# A nanobody against an actinomycete carrier domain

The surface covered by this nanobody was a largely nonpolar patch of helices and adjoining loops, dotted with serines and threonines and flanked by a glutamate and an arginine. It belonged to a carrier domain-containing protein from Actinomycetes.

Target sequence: MAALSQEEIRRRIGEYIEQQFLGESEVSELTDDTPLLEWSVLTSMNTSLLLSFIRTELGVVVPPTHITGRHFANLAAITDMVYSLAPQPAA

Starting nanobody: EVQLVESGGGVVQPGRSLRLSCAASGFTLSDYFMSWVRQAPGKGLEWIGDIFPDGSTVYNPSLKSLVTISRDDSTNTLYLQMNSLRAEDTAIYYCAKLDVSREYIGILWGKGTLVTVSS

Backbone model:
Amino acid sequence: MAALSQEEIRRRIGEYIEQQFLGESEVSELTDDTPLLEWSVLTSMNTSLLLSFIRTELGVVVPPTHITGRHFANLAAITDMVYSLAPQPAA
Amino acid sequence: EVQLVESGGGVVQPGRSLRLSCAASGFTLSDYFMSWVRQAPGKGLEWIGDIFPDGSTVYNPSLKSLVTISRDDSTNTLYLQMNSLRAEDTAIYYCAKLDVSREYIGILWGKGTLVTVSS
Repeated sequence: MAALSQEEIRRRIGEYIEQQFLGESEVSELTDDTPLLEWSVLTSMNTSLLLSFIRTELGVVVPPTHITGRHFANLAAITDMVYSLAPQPAA
Repeated sequence: EVQLVESGGGVVQPGRSLRLSCAASGFTLSDYFMSWVRQAPGKGLEWIGDIFPDGSTVYNPSLKSLVTISRDDSTNTLYLQMNSLRAEDTAIYYCAKLDVSREYIGILWGKGTLVTVSS
């Protein structure tokens, strides 16, 4: 897998959330600290899609043990978690 | 009410195959990220694999050739097929559903079904 920087991971996840989820929510602007759970940006359904996006587009499989409020509270937290799980480039 | 009930466990000889079921109620299985995990005696949880809403699957690389996850949308049931069972596959097997609300995100676990591989 190509190594993605933390900033690139943040950008890709943030764009996905903005494009796919915010059109149906009351949130008009996504920041690193937007409370994704408290403001209902994330739901059971769209988080399932987000996990699929992370796997297919970023190459990162998020195990069930990492699906926690700490890791999914906001964009910064999701980014940190995904970056920590991303493989180093092998060659 | 959302519920997950695993079944199909039992005592099985090494080398045999076994299919576990997870009956879901209160939600449509195919809308959600779902997982199978297991816990062997004295061990932590081990991830087996996931199934995504589009039906695609991903597996723990150490188990990939031995397991298959599928679902039947008409019965709202998730399956785990296990082949070539070994003593180290003895564990309680759980299905798991992504669960998100305003207050939290986490995993709803089923009650588990015990598989004992014993000669």

All structures and effects on binding described here were computed, not measured in a laboratory. Residues are numbered sequentially along each chain, without an antibody scheme. Each variant was made by mutating the incumbent, the best nanobody so far, and was compared with it. Only improvements were carried forward.

## 1. I105V

In CDR3, I105 lay against target L37, I67, T68 and F72. With valine, predicted binding was unchanged. The shorter side chain lost F72 but met target G69, apparently covering enough of the patch.

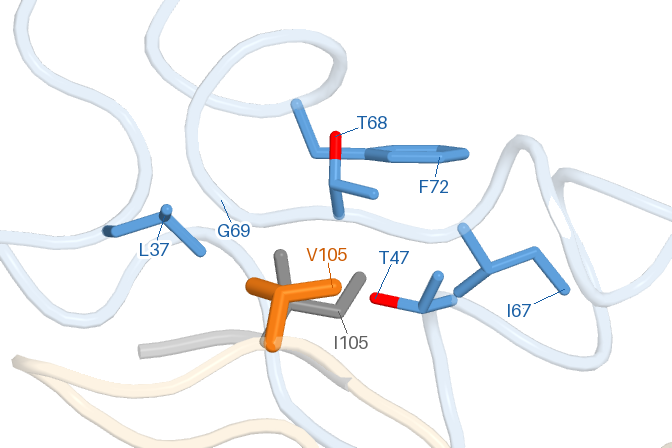
I105V, with the old side chain gray, the new one orange, and target L37, T47, I67, T68, G69 and F72 blue. These views use one predicted model apiece and draw its polar contacts as dashes; only those that persist from model to model count as bonds in the text.

## 2. V100Y

V100 of CDR3 rested on target L42, T43 and S44, with a backbone hydrogen bond to S44. The tyrosine variant was predicted to bind worse. It could not be placed reliably, but the ring may have been too bulky for so close an approach.

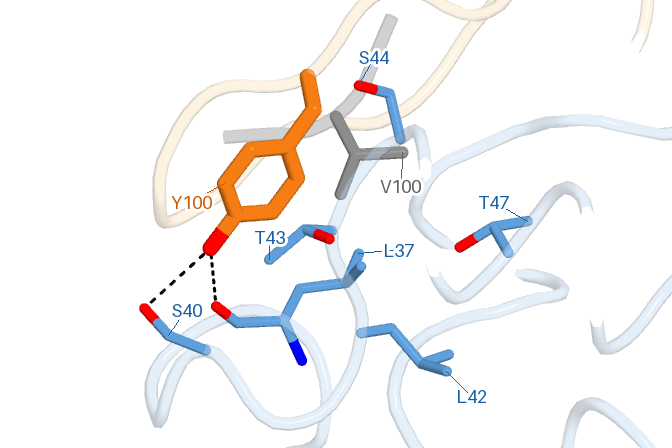
V100Y beside target L42, T43, S44 and T47.

## 3. F33W+L98D

Binder F33 contacted target S48, L51 and I67, while binder L98 met S44, T47, S48 and I67. Together, these mutations greatly reduced predicted binding. No dependable pose emerged. A larger ring, a buried charge or both could have been responsible.

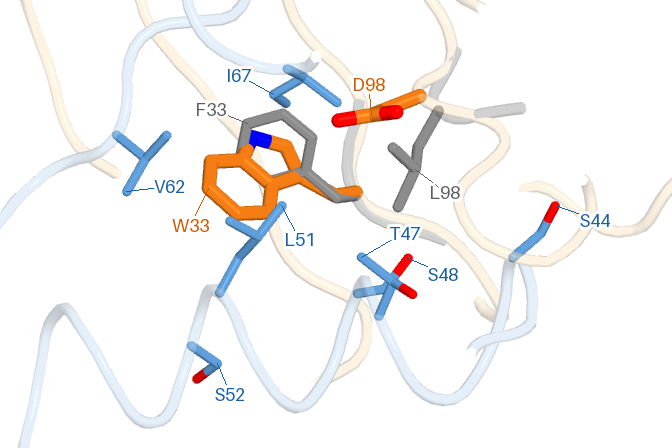
F33W+L98D laid onto the incumbent's pose, with target S44, T47, S48, L51 and I67.

## 4. Y32N

Y32 in CDR1 leaned on target S44. The calculation neither favored nor disfavored asparagine. It only grazed target S44 and S48, suggesting that the ring was dispensable.

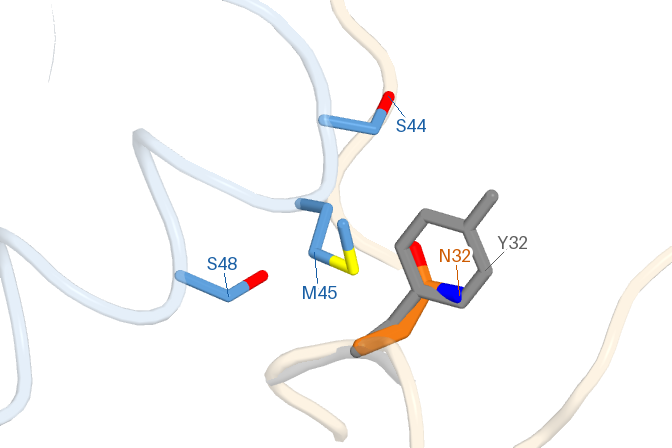
Y32N near target S44, M45 and S48.

## 5. R102S

From CDR3, R102 hydrogen-bonded to target S40 and the backbone of E38. The serine variant was predicted to bind about as well. Both bonds gave way to marginal contact, so they probably added little, as is common where water competes.

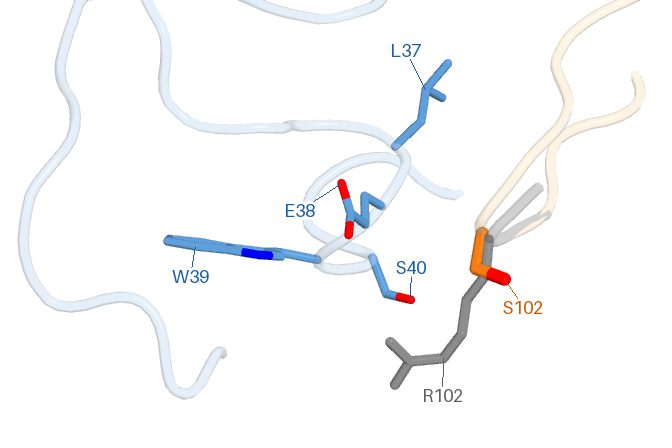
R102S with target L37, E38, W39 and S40.

## 6. S56D

S56 in CDR2 just reached target R55. Aspartate left predicted binding much the same. It formed a salt bridge with R55, whose benefit may have been offset by the cost of stripping water from both charges.

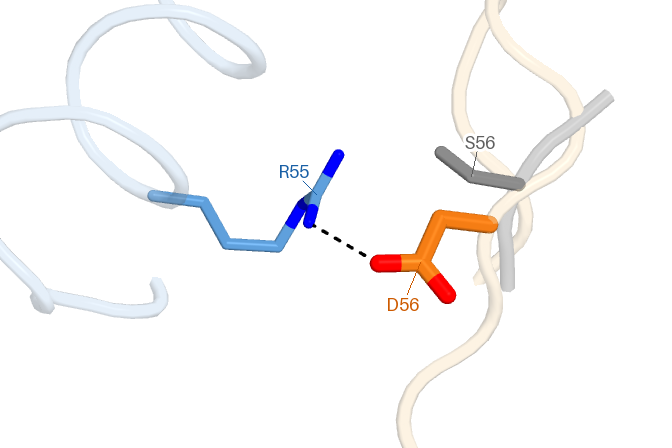
S56D and target R55.

## 7. F33M

Besides touching target S48, L51 and I67, binder F33 made a backbone hydrogen bond to S48. Methionine had no clear effect on predicted binding. The bond and the I67 contact disappeared, but nonpolar contact with S48 and L51 seemed to suffice.

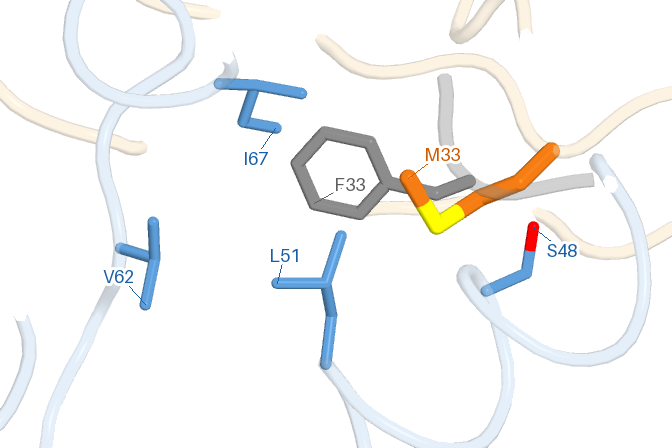
F33M among target S48, L51, V62 and I67.

## 8. F52Y

The ring of F52 in CDR2 lay across target L51, S52 and R55. The tyrosine variant was predicted to bind more tightly and became the incumbent. Its partners stayed the same, so the contacts did not explain the gain, although a hydroxyl may suit this partly polar stretch of helix.

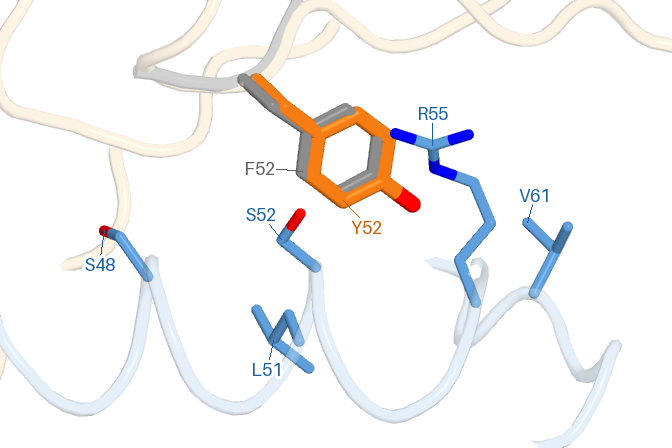
F52Y beside target L51, S52 and R55.

## 9. L98Q

In the incumbent, L98 of CDR3 sat against target T47, S48 and I67. Glutamine was predicted to impair binding. It hydrogen-bonded to target S48 and the backbone of S44, but these bonds apparently could not repay the burial of an amide in place of leucine.

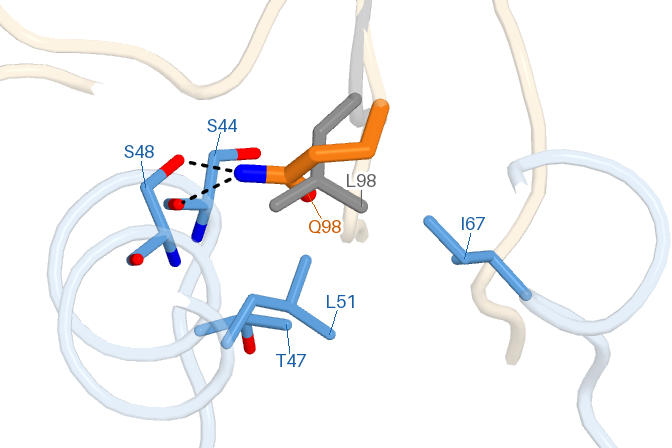
L98Q with target S44, T47, S48 and I67.

## 10. L98S+R102N

Binder L98 covered target T47, S48 and I67, whereas binder R102 now only brushed L37, E38 and S40. The pair of mutations was disfavored by the calculation. S98 offered just a hydrogen bond to target S48, and N102 remained peripheral. Loss of leucine's nonpolar bulk would fit the earlier variants, though neither mutation was tested alone.

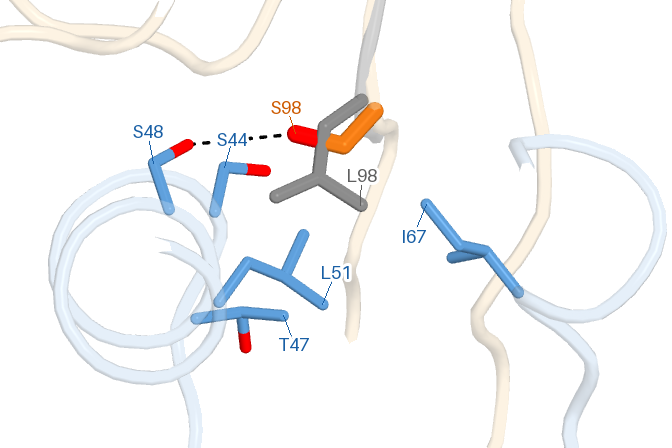
L98S near target S44, T47, S48 and I67.

## 11. E103G

E103 in CDR3 rested against target E38. Predicted binding was improved with glycine, and the mutation joined F52Y in the incumbent. G103 made a backbone-to-backbone hydrogen bond with target L37. Removing the carboxylate probably relieved repulsion from E38, and glycine's flexibility may have let the loop settle closer.

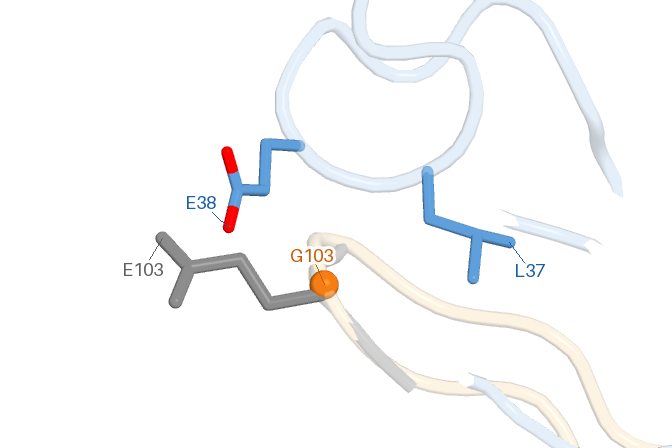
E103G beside target L37 and E38.

## 12. Y32L+I107M

Binder Y32 touched target S44 and M45, and binder I107 met P64 and I67. This variant was predicted to bind better, so both mutations were kept. L32 retained only S44, while M107 skimmed P64 and I67. These sparser contacts offered no explanation, and neither mutation could be credited alone.

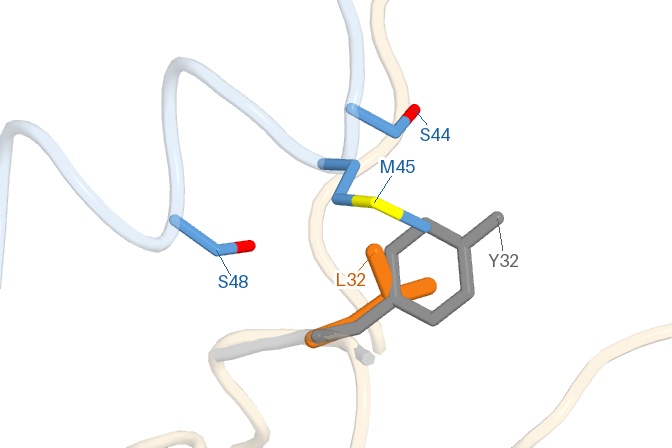
Y32L with target S44, M45 and S48.

## 13. F33Q

F33 in CDR1 still spanned target S48, L51 and I67. With glutamine there, the nanobody was predicted to bind more weakly. The backbone hydrogen bond to S48 survived, but the side-chain packing did not. Since methionine had been tolerated, nonpolar character seemed more important than aromaticity.

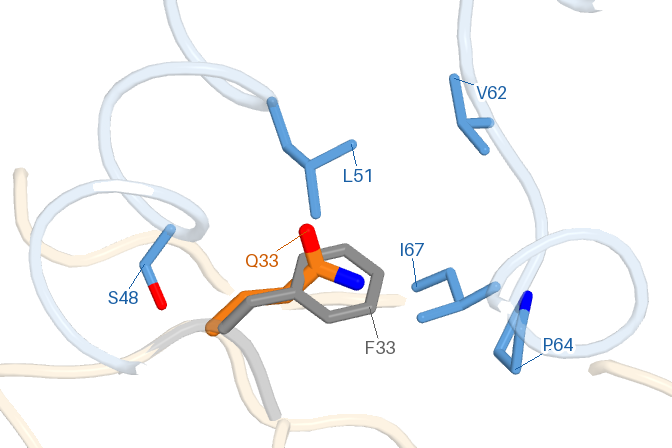
F33Q among target S48, L51, P64 and I67.

## 14. D31I+S56Q

Binder D31 lay on target M45, and binder S56 now hydrogen-bonded to target R55. Predicted binding was essentially unchanged by the two mutations. I31 stayed on M45, and Q56 rested against R55 without the bond. Both positions appeared permissive, although opposing effects could have cancelled.

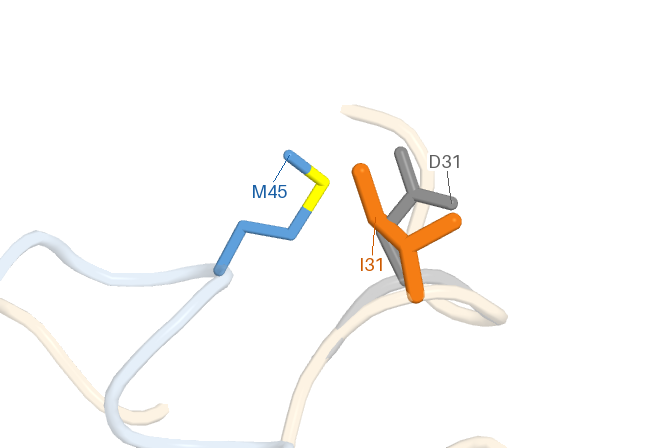
D31I and target M45.

## 15. S35D

Binder S35 made only glancing contact with target P64. The calculation showed no real preference between serine and aspartate. D35 met the proline more fully, perhaps balancing the cost of placing a charge beside a nonpolar ring.

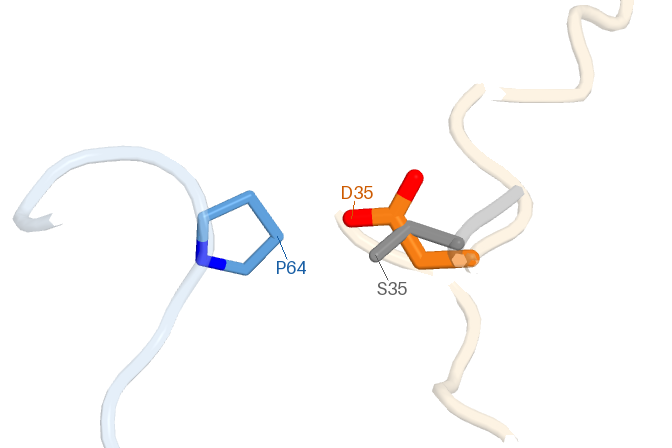
S35D next to target P64.

## 16. I105F+G106V

In CDR3, I105 nestled among target L37, I67, T68 and F72, while G106 scarcely reached I67. The double variant was predicted to bind far worse. F105 added target T47 and G69 to its partners, and V106 made no consistent contact. The ring may have crowded the site, or valine may have strained a turn that needed glycine.

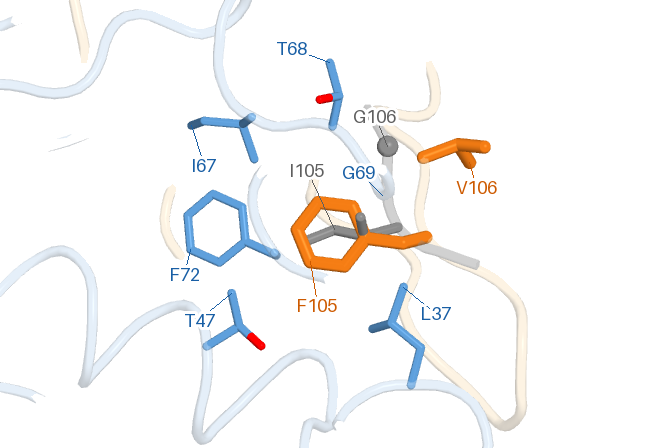
I105F+G106V with target L37, T47, I67, T68, G69 and F72.

## 17. Y52T

Binder Y52 covered target L51, S52 and R55. Threonine reduced predicted binding. It reached only S52, and although binder D50 gained a salt bridge and S56 a backbone hydrogen bond to R55, these apparently could not replace the ring's broad surface.

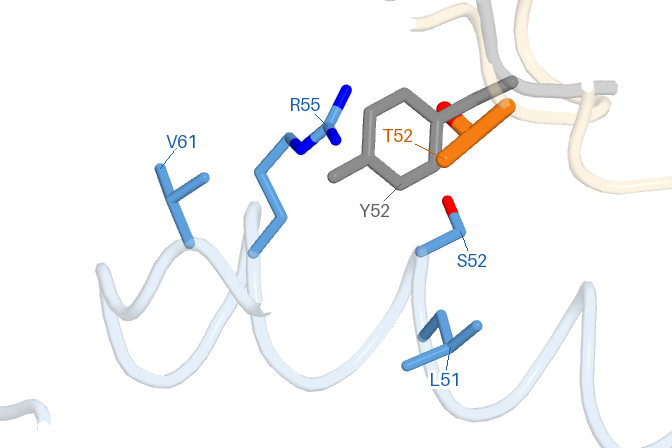
Y52T beside target L51, S52, R55 and V61.

## 18. P53E

P53 in CDR2 contacted target S48 and L49. The glutamate variant was predicted to bind much like the incumbent. It kept only L49, implying that neither proline's rigidity nor its contact with S48 was essential.

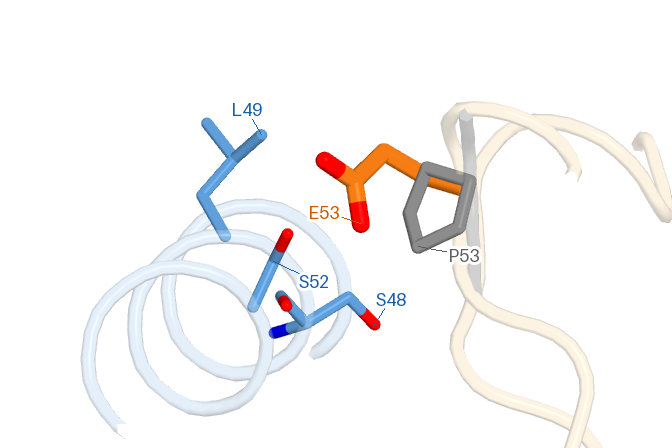
P53E near target S48, L49 and S52.

## The resulting design

The best design carried Y32L+F52Y+E103G+I107M. It was predicted to bind far better than the start, through a confidently modelled interface.

Final sequence: EVQLVESGGGVVQPGRSLRLSCAASGFTLSDLFMSWVRQAPGKGLEWIGDIYPDGSTVYNPSLKSLVTISRDDSTNTLYLQMNSLRAEDTAIYYCAKLDVSRGYIGMLWGKGTLVTVSS

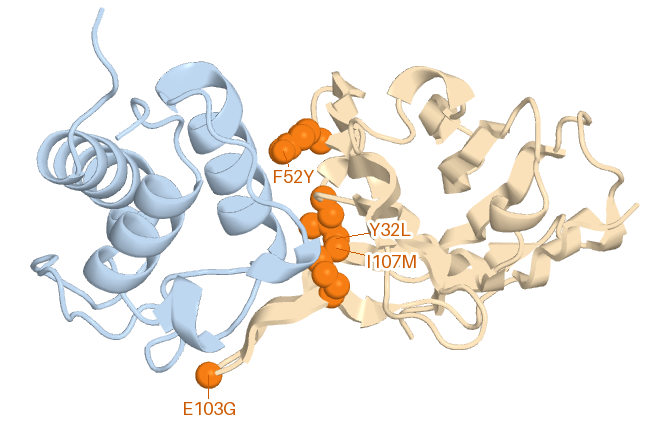
The final complex, with the target pale blue, the binder pale orange and side chains differing from the start as orange spheres.

The predictions favored a nonpolar center over target T47, S48, L51 and I67, supplied by phenylalanine or methionine at binder position 33 and leucine at 98. Position 52 did best with an aromatic ring, preferably tyrosine, across target L51, S52 and R55. In CDR3, the favored arrangement had compact valine at 100 and glycine at 103, each making a backbone hydrogen bond, with isoleucine or valine at 105. Binder L32 and M107 were supported only as a pair, while positions 31, 35, 53, 56 and 102 appeared tolerant.

The calculations argued against polar side chains at binder positions 33 and 98, threonine at 52, glutamate facing target E38, and extra bulk at 100 or at 105 and 106 together. Where nonpolar packing mattered, new hydrogen bonds and salt bridges were not predicted to make up for its loss.